# Fitting a nanobody to an MpsC domain

The target was an MpsC domain-containing protein from Paenibacillus oryzisoli, annotated as part of a Na+-translocating, membrane potential-generating system.

Target sequence: MKREVGFNEILRKIRKDLFGKGPERIHTKFVDNMAVSILYGNMTHSEKFMSQHENGRQMIDEARTKWIRTICLGDDYKPILERYMTNKLVHTFLDFKIEEDMAVSVLVFENKIDLD

The site was mostly helical. It combined greasy side chains (L18, F19, F49, M50, M59 and W67) with charged ones (D17, E62 and K66) and a loop glycine, G20.

Starting nanobody: QVQLVESGGGLVQAGGSLRLSCAVSGRSISIAVFGWFRQAPGKEREFVAGIIWIDGKTYVADSAKGRFTISRDNAKNSVYLQMDSLKPEDTALYYCAALVLLRDTDTGRGSIELYWGQGTQVTVSS

Modelled complex:
Amino acid sequence: MKREVGFNEILRKIRKDLFGKGPERIHTKFVDNMAVSILYGNMTHSEKFMSQHENGRQMIDEARTKWIRTICLGDDYKPILERYMTNKLVHTFLDFKIEEDMAVSVLVFENKIDLD
Amino acid sequence: QVQLVESGGGLVQAGGSLRLSCAVSGRSISIAVFGWFRQAPGKEREFVAGIIWIDGKTYVADSAKGRFTISRDNAKNSVYLQMDSLKPEDTALYYCAALVLLRDTDTGRGSIELYWGQGTQVTVSS
């Protein structure tokens, strides 16, 4: 099994465990010590409803980013990801484009990612 | 087990003010966003104002900017909508709504759910 597949399954499981729904598609590429991921189909029905108008859309966009940083990459779940990668997570860069239901993350690890 | 209770509606003359209140209760909840929608007869429910709970950043729909102010009380899990300079066009049933992160303490599994109050009527006479 390629390491990207297991990585994506961990990301999906964490989000499903927290929000009841994981992303529909995840594409991840490892570049040196970085995992670059694009995640599609993240939003729940409730979030889509609240995002019908521009001000609600901006609110949900910002709230989602804050939830991912604080909760999904917080103390309860970061060790799971680090254990799978055998590598410490040192920086995170996150963005969400709500109109495409597309999230981007760059997870920067301490050491080069072992593809095996 | 999550409940939203809103109050503060009523009949008011154009140019007047009303203050709506809403509180959310329930076990093992975390509020993600909290706010207000409204629905006039024959129209779709529309966003009025909301707050991102973790840091209190507010959002107000263009139709209400400068007239409506949303605020919160963290300790009471409550949100308030101060409505000033009311117009007949503001007549609607006002619903509070909350996106809540729920966590089942037995399984540790979570969900994000949208809850609604029953609505409070605001009527603005000309």

Numbering runs sequentially along each chain, with no antibody scheme. All structures and binding outcomes here are computer predictions, not measurements. Each mutant was compared with its parent, the best design up to that point.

## D55V

The D55V mutant was predicted to bind less avidly than the parent. In CDR2, the binder's D55 formed a salt bridge with the target's K66 but also sat near the like-charged E62. Valine still touched K66 and shed both charge interactions, while the binder's neighboring I54 lost contact with that lysine. In this setting, the losses may have outweighed the relief from repulsion. The mutation was dropped.

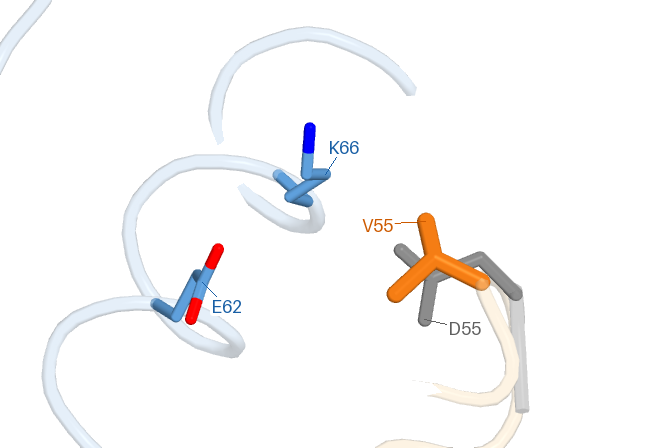
D55V beside the target's E62 and K66, with the old side chain in gray, the new one in orange and target residues in blue. Here and below, any dashes link polar atoms that lie close in one sampled model; the text follows the consensus of the predictions, so the two can differ.

## D55E

With D55E, the binder appeared in the model to hold the target less tightly. Glutamate kept the charge that had paired with the target's K66, adding only a methylene, yet the complex could not be placed reliably. That left no contacts to explain the decline, and the parent stood.

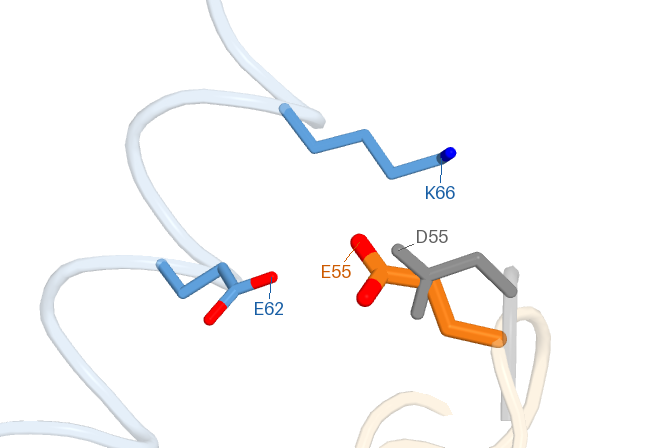
D55E with the target's E62 and K66.

## I112W

For I112W, predicted binding was about the same as the parent's. In CDR3, the binder's I112 lay against the target's F19, T44 and W67 and made a backbone hydrogen bond to F19. Tryptophan kept that bond and the contacts with F19 and W67, trading T44 for E47, A63 and R64. There seemed to be room for a large ring but no reward for it, so isoleucine stayed.

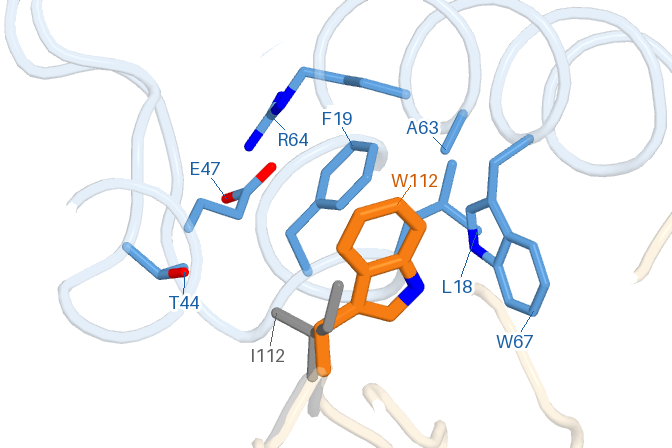
I112W among the target's F19, T44, E47, A63, R64 and W67.

## I52V

The I52V mutant was expected to bind more avidly than the parent. One methyl group smaller than isoleucine, valine touched the same target residues from CDR2: M59, E62 and A63. Around it, the binder's D55 shifted its packing from K66 to E62, K57 lost its salt bridge to E62, and L99 reached the target's S46. The smaller side chain may have let the loop settle better against the helix, though the contacts offered no clear cause. This mutant became the parent.

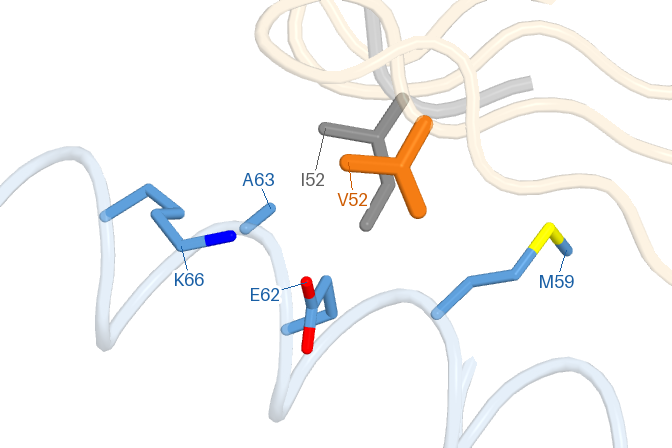
I52V facing the target's M59, E62, A63 and K66.

## D55V

With D55V added to the new parent, modelled binding appeared just as tight. The binder's aspartate had now been resting against the target's E62 while still bridging to K66, whereas valine only grazed E62. Losing an attraction and a repulsion together may have come out even. The mutation was not kept.

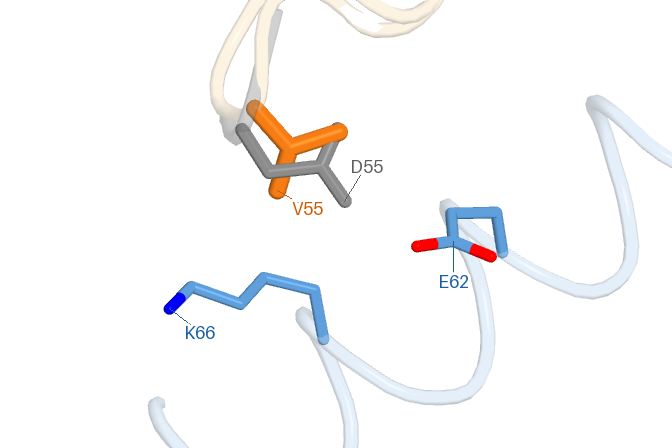
D55V near the target's E62 and K66.

## L101D

For L101D, the prediction was far looser binding. In the parent, L101 of CDR3 leaned on the target's W67. With aspartate there, the model found no trustworthy arrangement of the two proteins. A short, charged side chain is costly to strip of water and probably made a poor substitute for leucine beside an aromatic ring. Leucine stayed.

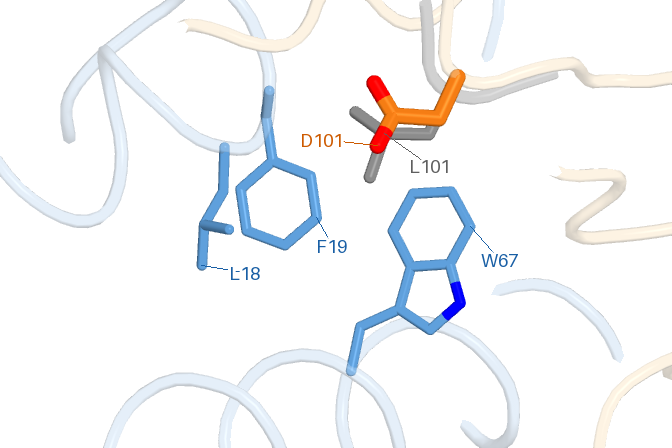
L101D with the target's L18, F19 and W67.

## Y59L

The Y59L mutant was predicted to bind far less avidly than the parent. The binder's Y59, in CDR2, rested on the target's Q58 and M59. Leucine touched both and added the target's N55, so a simple loss of neighbors could not explain the result. Tyrosine's broad, flat ring may have covered this helix in a way a branched chain could not, and it was retained.

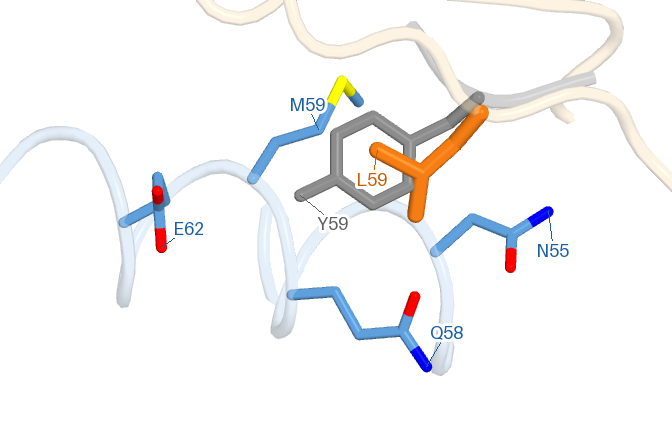
Y59L against the target's N55, Q58, M59 and E62.

## L101E

With L101E, the binder appeared to bind much less tightly in the model. As with aspartate, replacing the leucine that met the target's W67 left the binding pose uncertain. Extra length did not rescue the acid, which suggested that negative charge, or the loss of a greasy surface, was the problem. The parent was unchanged.

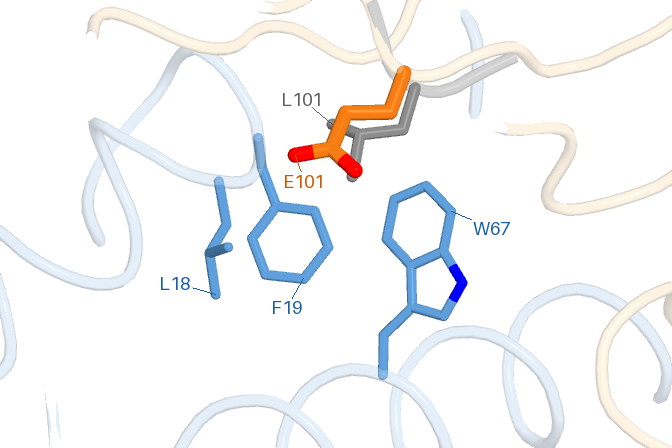
L101E with the target's L18, F19 and W67.

## I31N

For I31N, the prediction was tighter binding. The binder's I31, in CDR1, had no consistent contact with the target. Asparagine reached the target's W67, while the adjacent binder residue A32 let go of it. In CDR3, L99 picked up the target's E47 and M50, and L101 picked up L18.

An amide can lie against an aromatic ring while tolerating water, which may have suited this spot, though the gain could also have come from the CDR3 adjustments. I31N joined I52V in the parent.

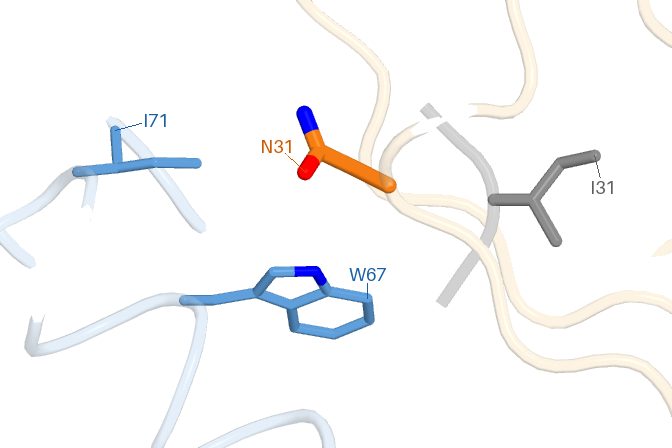
I31N near the target's W67 and I71.

## D55R

The D55R mutant was expected to bind less avidly than the parent. The binder's D55 had been touching the target's K66 and forming a salt bridge with it, with E62 close by. Arginine could in principle have paired with E62, but it only brushed E62 and K66. Reversing the charge probably gave up one pairing without securing another, so the mutation was dropped.

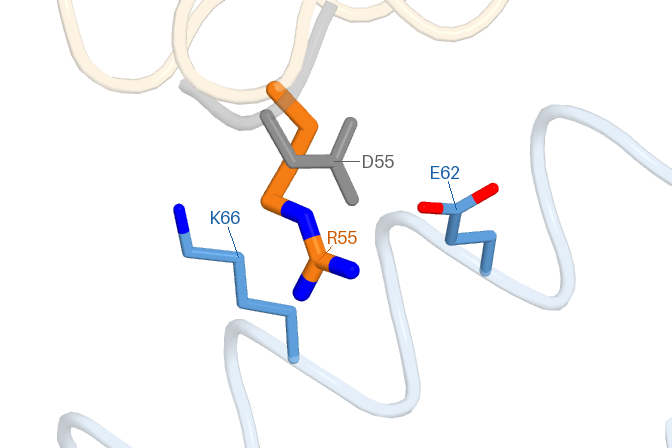
D55R near the target's E62 and K66.

## Y59R

With Y59R, modelled binding appeared far weaker. In this parent, the binder's tyrosine covered the target's N55, Q58 and M59. Arginine kept those neighbors and added a hydrogen bond to Q58, while the binder's I112 lost the target's T44. The contacts did not account for so large a drop, but a flexible, charged chain may have been another poor stand-in for the ring. Tyrosine stayed.

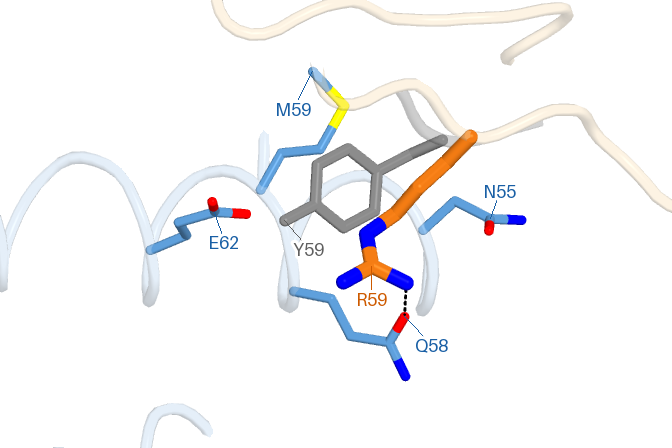
Y59R against the target's N55, Q58, M59 and E62.

## I112R

For I112R, the model pointed to much looser binding. The binder's I112 had nestled among the target's F19, T44, E47 and W67, with its backbone bonded to F19. Arginine made no lasting contact, and nearby the binder's G110 lost its backbone bond to D17 and R103 left L18. Since tryptophan had been tolerated, charge in a largely greasy pocket was a likelier culprit than size. The mutation was discarded.

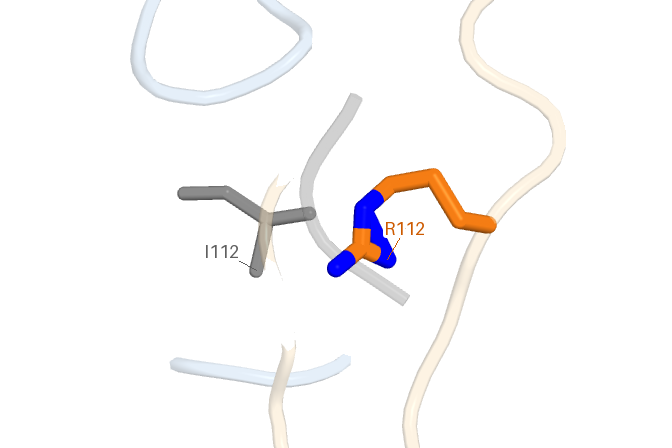
I112R, with the old binder laid onto the new pose and no target residue close enough to be drawn.

## S111P

The S111P mutant was predicted to bind far less avidly than the parent. In CDR3, the binder's S111 made a backbone hydrogen bond with the target's L18. Proline only skimmed L18, F19 and G20, and the neighboring G110 lost its backbone bond to G20. Proline has no backbone NH and restricts the chain's shape, so it probably disrupted this main-chain pairing. New contacts elsewhere, including a hydrogen bond from the binder's Y59 to E62, did not compensate, and serine stayed.

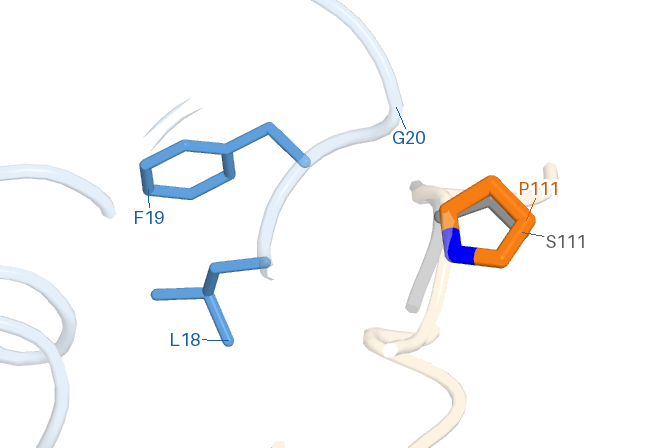
S111P beside the target's L18, F19 and G20.

## Y59I

With Y59I, the binder appeared to bind much less tightly in the model. Isoleucine met the same target residues as tyrosine, N55, Q58 and M59, while the binder's I112 lost its backbone bond to F19. Like leucine and arginine, it kept the neighbors without matching the result, again suggesting that tyrosine's shape mattered. The parent stood.

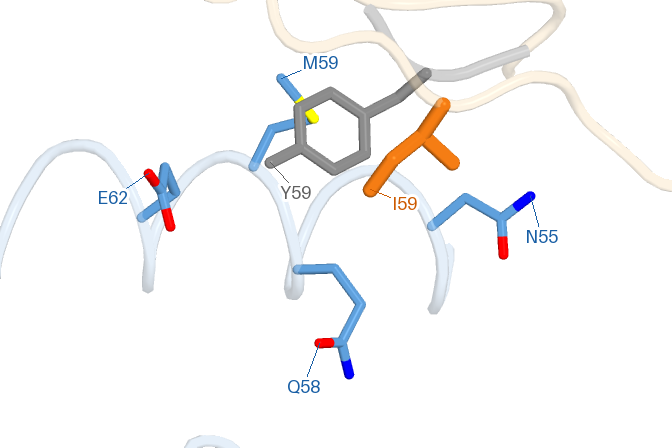
Y59I against the target's N55, Q58, M59 and E62.

## G110Y

For G110Y, predicted binding was far looser. The binder's G110, in CDR3, made backbone hydrogen bonds with the target's D17 and G20, and the tyrosine mutant yielded no dependable pose. Glycine can approach closely and adopt angles other residues resist, so a bulky ring may have prevented that fit. Glycine was retained.

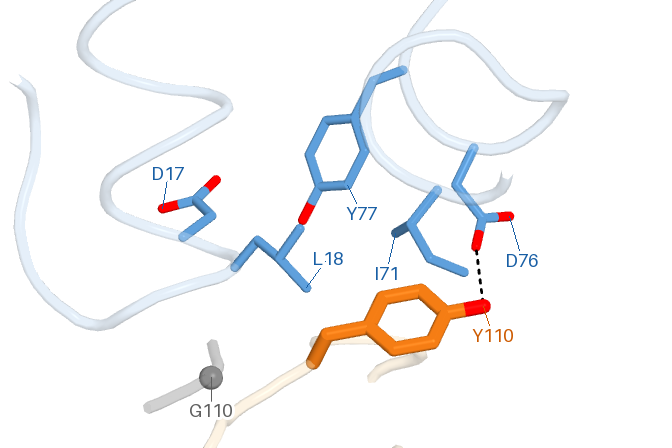
G110Y with the target's D17, L18, I71, D76 and Y77.

## D55V

This time, the D55V mutant was expected to bind more avidly than the parent, which carried I31N and I52V. The binder's aspartate had bridged to the target's K66 while sitting near E62. Valine gave up the bridge and settled against E62, although the binder's L114 lost the target's M50.

Replacing a like-charge neighbor with a nonpolar contact may have helped, but the contacts only partly explained why the same mutation had fared differently on each parent. It was kept.

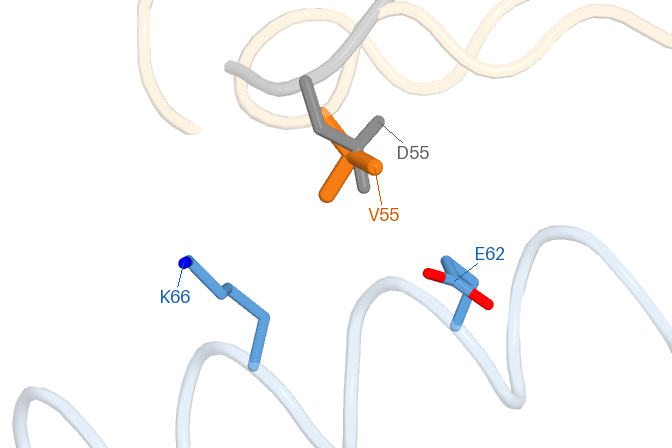
D55V beside the target's E62 and K66.

## What this target wants from a binder

The best design carried I31N, I52V and D55V. It was predicted to bind far better than the starting nanobody, with a confidently modelled interface.

Final sequence: QVQLVESGGGLVQAGGSLRLSCAVSGRSISNAVFGWFRQAPGKEREFVAGIVWIVGKTYVADSAKGRFTISRDNAKNSVYLQMDSLKPEDTALYYCAALVLLRDTDTGRGSIELYWGQGTQVTVSS

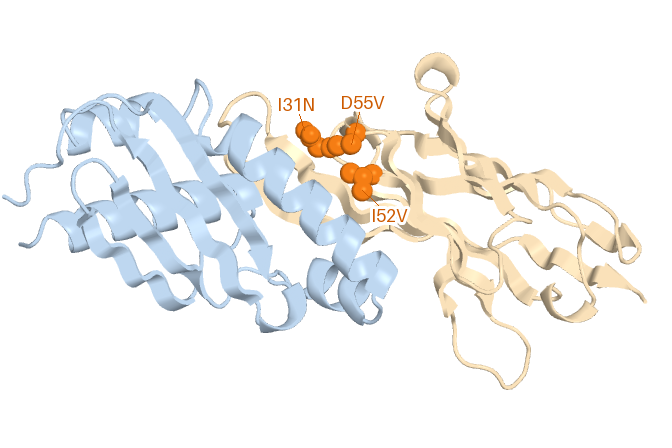
The whole final complex, with the target in pale blue, the binder in pale orange and side chains that differ from the start as orange spheres.

In CDR3, the predictions favored an undisturbed backbone along the target's D17 to G20, with glycine at binder position 110 and serine over proline at 111. They also favored greasy side chains at the target's F19 and W67: leucine at 101, and isoleucine or tryptophan at 112. Acids at 101, arginine at 112 and tyrosine at 110 were the changes to avoid.

In CDR2, the predictions favored tyrosine at 59 over leucine, isoleucine or arginine, and valine at 52 against the target's M59, E62 and A63. Position 55 depended on context, with valine preferred only once I52V and I31N were both present, and glutamate and arginine disfavored where tried. In CDR1, asparagine at 31 was favored beside the target's W67.

The binder's F37, F47, L114 and W116 covered the target's F49, M50 and M59 but were never varied. Overall, the predictions favored close nonpolar fit and intact backbone pairing over added charge.